# Fitting a minibinder to an EfeO-type cupredoxin-like protein

A leucine in a loop, flanked by a proline and a histidine, marks the site on this target, an EfeO-type cupredoxin-like domain-containing protein from Azospirillum. None of these binders has been made or tested, so all structures and outcomes are computed predictions.

Target sequence: MIQRPATLLTPSILAFTLLLAGCGAGTDLAQRPPPGYVGDVAARVSAVDWAQARPVTVQLDEFQFQPDRLAFERGTPYRLTLENRGTVAHTFTSEGFFKAIAVRRVTTAQGAVETPALVNLEIPAGQTDVVEFVPVEAGTYDLACHEPLHSSFGMTGTITVR

Starting 70-residue minibinder: MKEKIIKLNFTREELIDLFKENGFYDIEITKDSISGIADKGENYLAYEVIVNKKGVLPKLIYEKPKEELQ

That leucine is the target's L149. Binder residues F19, N22, F24 and Y47 surround it, and Y47 also hydrogen-bonds to target H150. Binder P58 rests against target F63 and F153, while binder K40 forms salt bridges with target E122 and E147. Every swap below alters the binder, and each variant is compared with its parent, the best design so far.

## The strands and the rim around L149

N52L replaces an asparagine on strand 3 that has no lasting target contact. The predicted interaction gains greatly in strength, and the variant becomes the parent. L52 stays off the target too, but the binder repositions, so that its M1 meets target E62 and V88 and makes a backbone hydrogen bond to T87. The benefit is probably indirect, through how the binder sits.

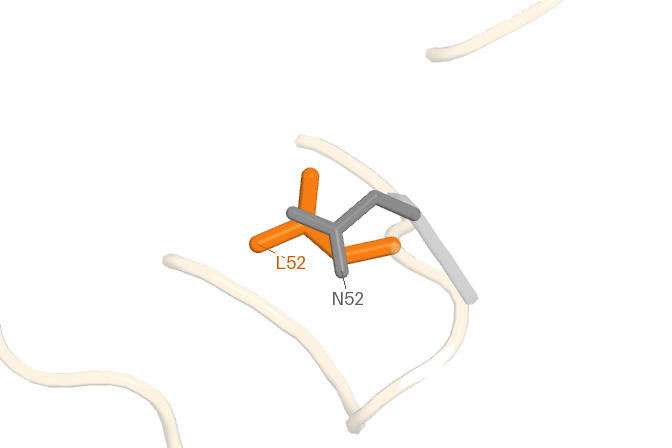
N52L, with the old binder overlaid on the new pose, the old side chain gray and the new orange; target residues, blue in close-ups, are too distant to appear. Throughout, dashed lines are the polar contacts of just the one model drawn; the description keeps to bonds found in a majority of the models.

K53E reverses the charge of a loop residue that does not engage the target. The result is likely on par with the parent, which stays. E53 also finds no partner. The binder shifts and its M1 loses the bond to target T87, suggesting that this bond matters little.

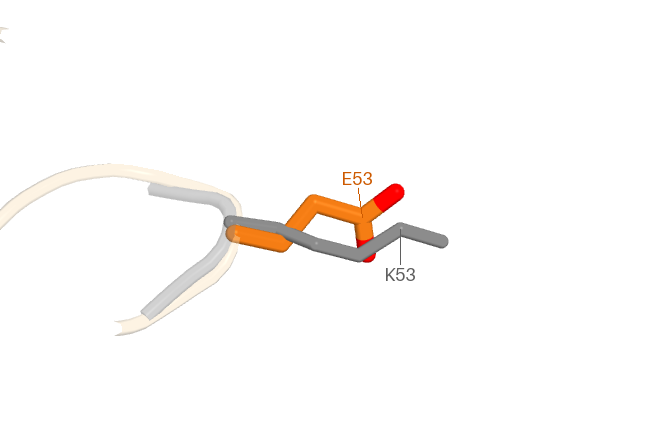
K53E, with the old binder overlaid on the new pose and no target residue in range.

N22Q, I37L and L45V come together. N22, on helix 1, touches target P148 and L149 and hydrogen-bonds to the L149 backbone. L45, on strand 3, also touches P148, while I37, on strand 2, has no stable contact. The variant is predicted to bind far less readily and is dropped. No reliable placement emerges. A longer amide could misalign the hydrogen bond and valine could fall short of P148, but neither effect is isolated.

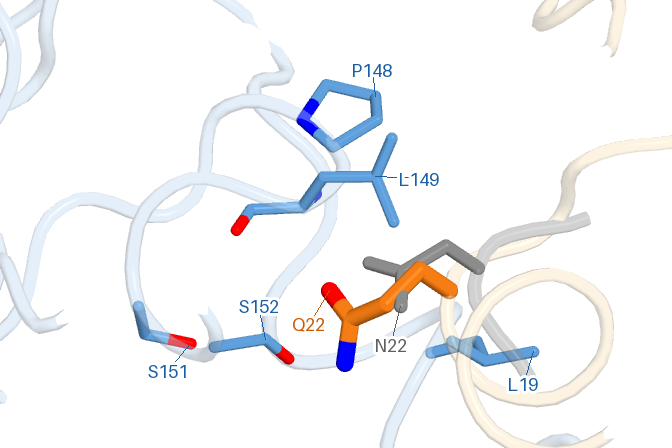
N22Q overlaid on the parent's pose, near target P148, L149, S151 and S152.

I61L moves a side-chain branch on strand 4, where the isoleucine has no steady hold on the target. The variant is modelled as a severely compromised binder and is set aside. Its placement is uncertain, and the contacts do not explain the loss.

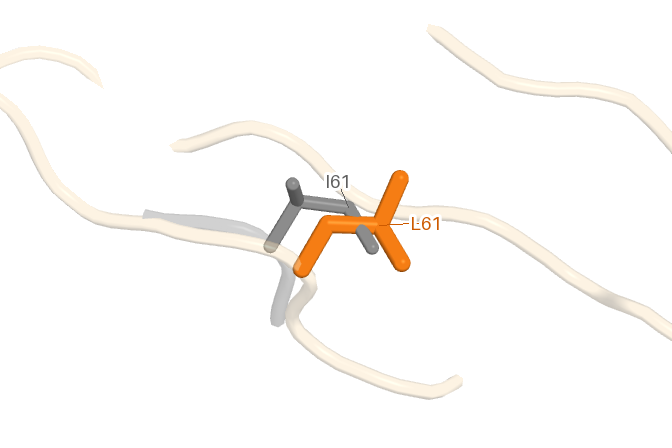
I61L overlaid on the parent's pose, with no target residue in range.

## The acidic pair and the aromatic patch

The next variant combines I6L, E28D and K40N. I6, on strand 1, lies against target F63. In the binder's loops, E28 grazes the target's M1 and K40 pairs with target E122 and E147. With these swaps, binding is expected to weaken sharply, so the parent stays. The variant has no dependable docked position. Neutral asparagine cannot form salt bridges, a plausible cause, though the other swaps may contribute.

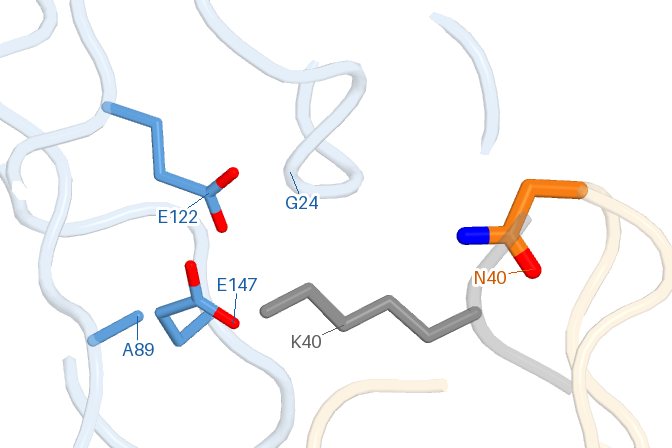
K40N overlaid on the parent's pose, with target G24, A89, E122 and E147.

F19M and P58V are tried together with I61L. F19, on helix 1, touches target L149; on strand 4, P58 touches target F63 and F153, and I61 has no regular partner. The swaps make the design bind better in prediction, and all three are carried forward. M19 and V58 keep the same partners and L61 gains none, while the binder shifts and its M1 leaves target V88. Flexible methionine or branched valine may fit these nonpolar surfaces more closely. Since I61L alone fares badly, its effect seems to depend on the accompanying swaps.

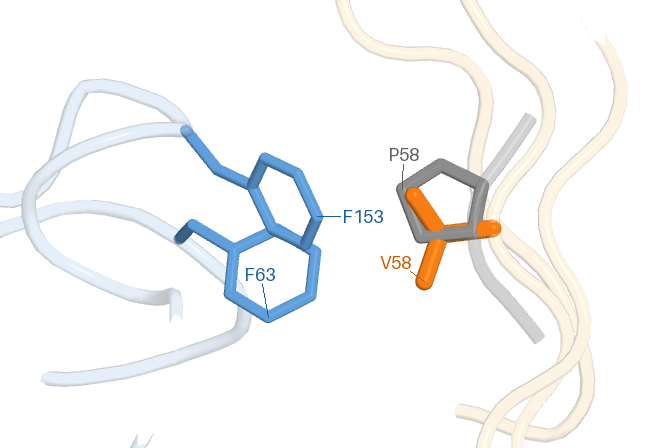
P58V beside target F63 and F153, with the old binder overlaid on the new pose.

F10W enlarges a loop residue that only brushes target S152 and F153. The computed interaction loses strength, and F10 is retained. Tryptophan does settle against both residues, and binder K40 picks up target P148. The added contact does not explain the loss, though the larger ring may strain the loop.

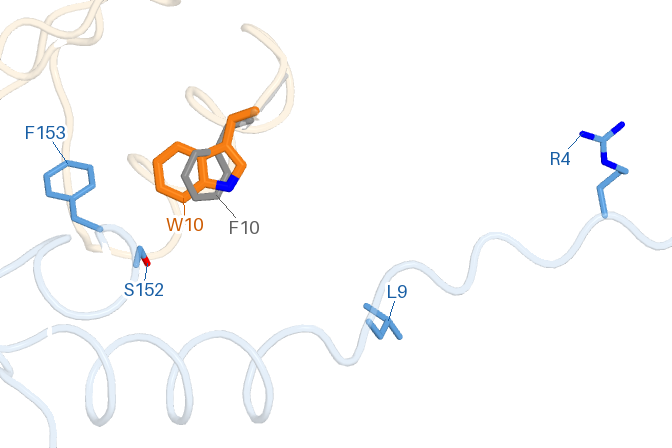
F10W with target R4, L9, S152 and F153.

## Around P148 and V88

F24L trims a loop residue lying against target P148 and L149. This is likely a better binder, and it becomes the parent. L24 keeps only L149, and the binder resettles: its L15 reaches target F153, its L45 reaches V88, and its Y47 hydrogen-bonds to the P148 backbone. Binder M1 loses a bond to target T87, and binder L60 leaves V88. The smaller side chain may let its neighbours approach more closely.

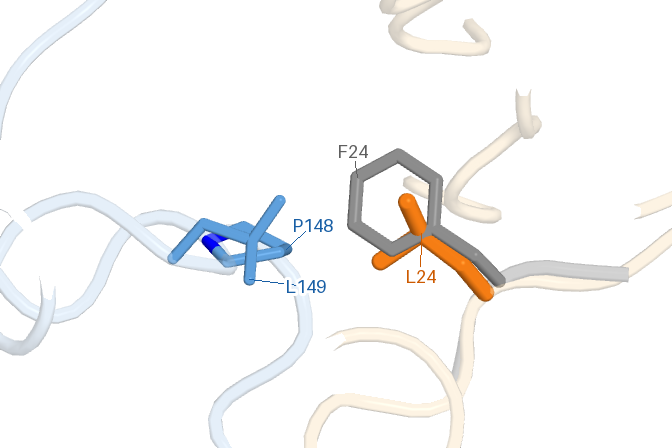
F24L beside target P148 and L149, with the old binder overlaid on the new pose.

E28N, A38P and L69F change two loop residues without stable target contacts and A38, a strand 2 residue touching target P148. The variant is expected to bind much less readily and is discarded. It cannot be placed with confidence. Proline lacks the backbone NH used in strand pairing, making A38P a reasonable but unproven suspect.

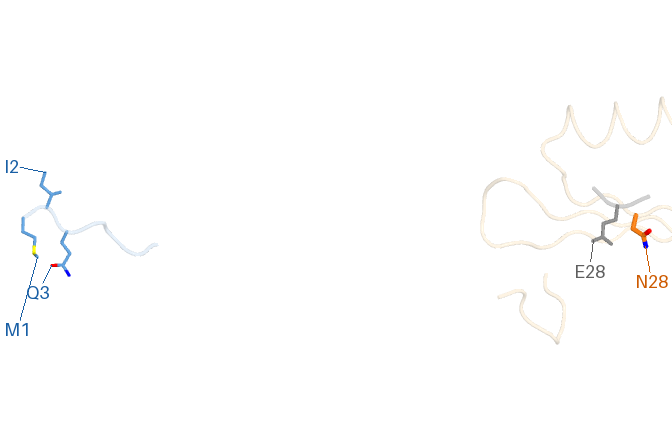
E28N with target M1, I2 and Q3.

Y25V, L45F and V58T are combined next. Loop residue Y25 has no lasting contact, L45 touches target V88 and P148, and V58 touches target F63 and F153. In the model this behaves as a far poorer binder, and the parent stands. No clear binding arrangement results. Phenylalanine may crowd position 45, or threonine's hydroxyl may suit the aromatic patch poorly.

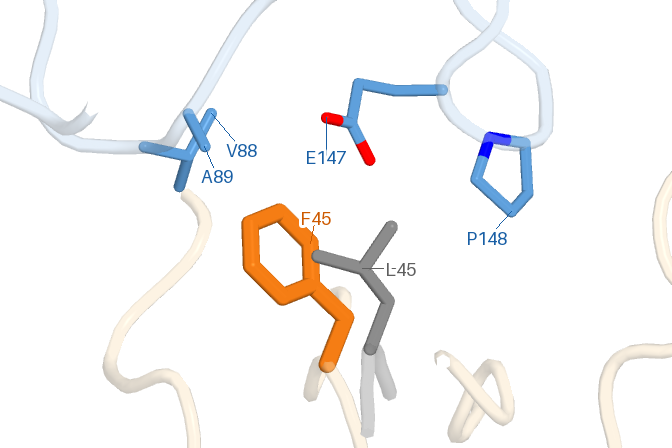
L45F with target V88, A89, E147 and P148.

I29E puts a charge on a loop residue that does not engage the target. Predicted binding stays about the same, and the swap is not kept. E29 also makes no steady contact, so its charge probably remains in water.

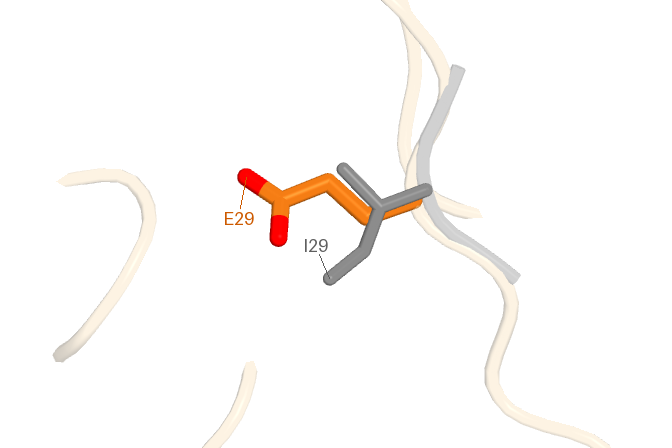
I29E, with no target residue in range.

E63L replaces a strand 4 glutamate that leans on target V88 and hydrogen-bonds to the backbone of target A89. The swap is predicted to make the design bind worse, so E63 stays. Leucine holds neither contact, and the binder moves. Its K2 finds target T87 and its K4 and L60 find F63, but its L15, L45 and L61 lose F153, P148 and F63, respectively. The glutamate's hydrogen bond probably helps keep the binder aligned.

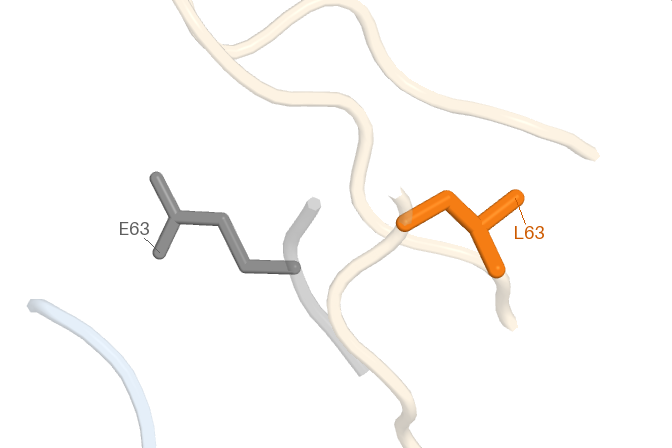
E63L, with the old binder overlaid on the new pose and no target residue in range.

## From the margins to the nonpolar centre

L60N makes a strand 4 residue polar, at a position with no stable target contact in this parent. The modelled interaction keeps its strength, and the parent is unchanged. N60 is likewise unengaged, suggesting that the interface needs no leucine here.

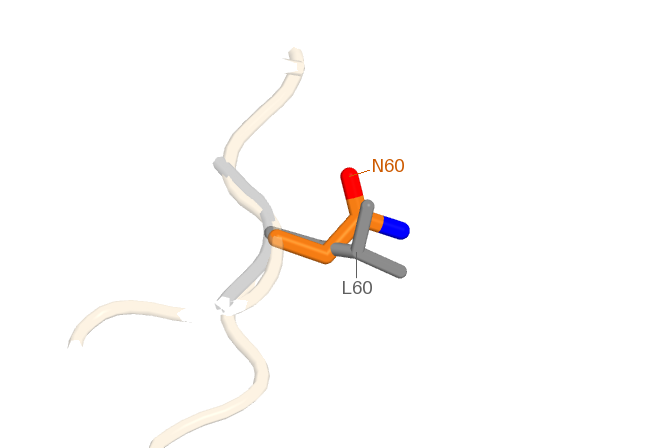
L60N, with the old binder overlaid on the new pose and no target residue in range.

D26N removes the charge from a loop residue with no regular target partner. The variant likely binds as well as the parent and is not adopted. Asparagine gains no contact, so the charge appears unimportant.

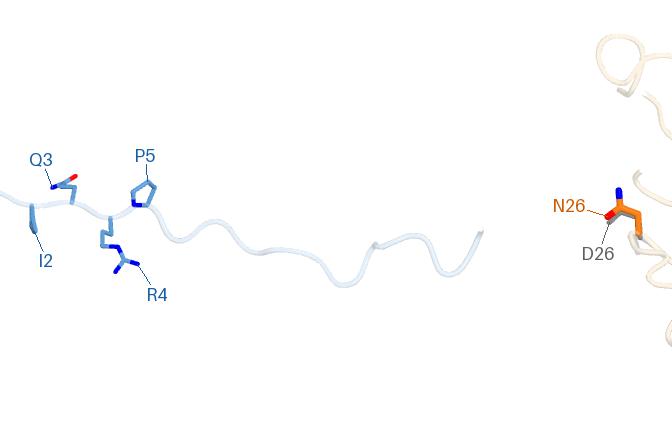
D26N with target I2, Q3, R4 and P5.

L45R replaces the strand 3 leucine that rests on target V88 and P148. The design is predicted to bind far less readily, and L45 is kept. No trustworthy docking emerges. Although target E147 is nearby, burying a long, charged side chain against valine and proline is probably too costly.

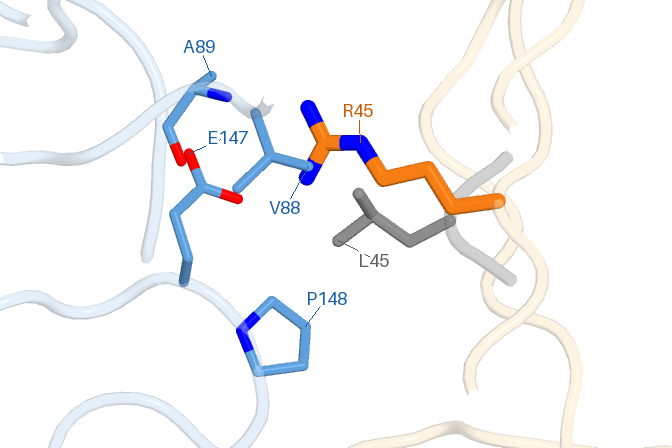
L45R with target V88, A89, E147 and P148.

I6L, M19Q and I37M alter strand 1, helix 1 and strand 2. I6 touches target F63 and F153, M19 touches target L149, and I37 has no firm contact. The variant is computed to be a much weaker binder and is rejected. Its position on the target is unresolved. Glutamine's polar amide may suit L149 poorly, but the other swaps could share the blame.

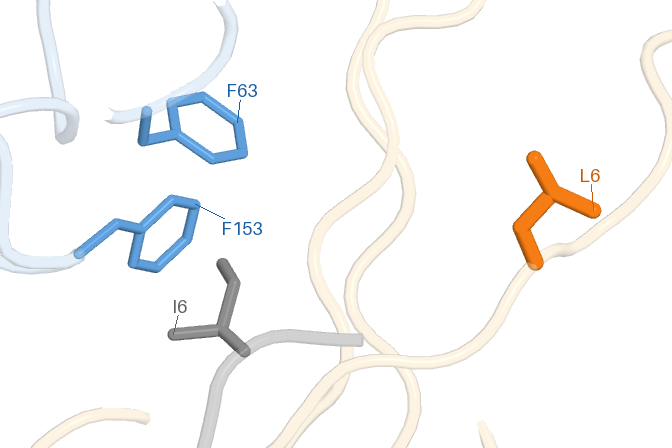
I6L overlaid on the parent's pose, with target F63 and F153.

## The whole interface

The best design carries N52L, F19M, P58V, I61L and F24L, and is predicted to bind far better than the starting design.

Final sequence: MKEKIIKLNFTREELIDLMKENGLYDIEITKDSISGIADKGENYLAYEVIVLKKGVLVKLLYEKPKEELQ

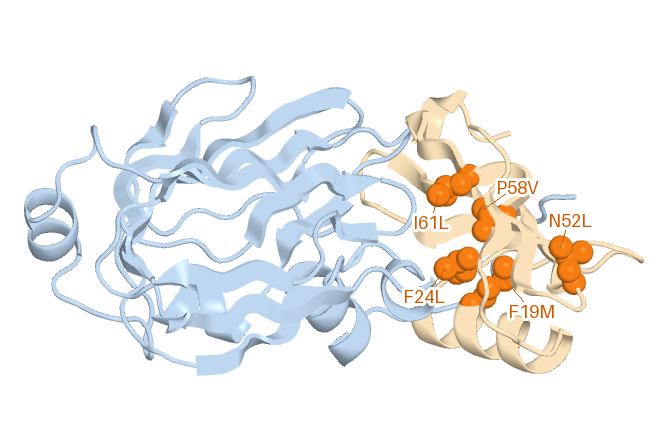
The final complex, with the target pale blue, the binder pale orange and side chains that differ from the start as orange spheres.

The predictions favor moderately sized nonpolar side chains around target P148 and L149: binder M19, L24 and L45, supported by L18 and the small A38. Leucine outperforms phenylalanine at position 24. Target F63 and F153 take an aliphatic cover from binder I6, L8, L15, V58 and L61. Away from the interface, leucine is strongly favored over asparagine at binder position 52.

The favored design also keeps its polar anchors. Binder N22 bonds to the target's L149 backbone, Y47 to H150 and the P148 backbone, E63 to the A89 backbone and K4 to the E62 backbone, while K40 pairs with E122 and E147. Of these, only E63 is probed by a lone swap.

The predictions argue against arginine at binder position 45, tryptophan at 10, leucine at 63, and I61L without its companion swaps. Less certainly, because they occur only in combinations, they discourage polar residues at 19 and 58, proline at 38, and replacing I6, N22 or K40.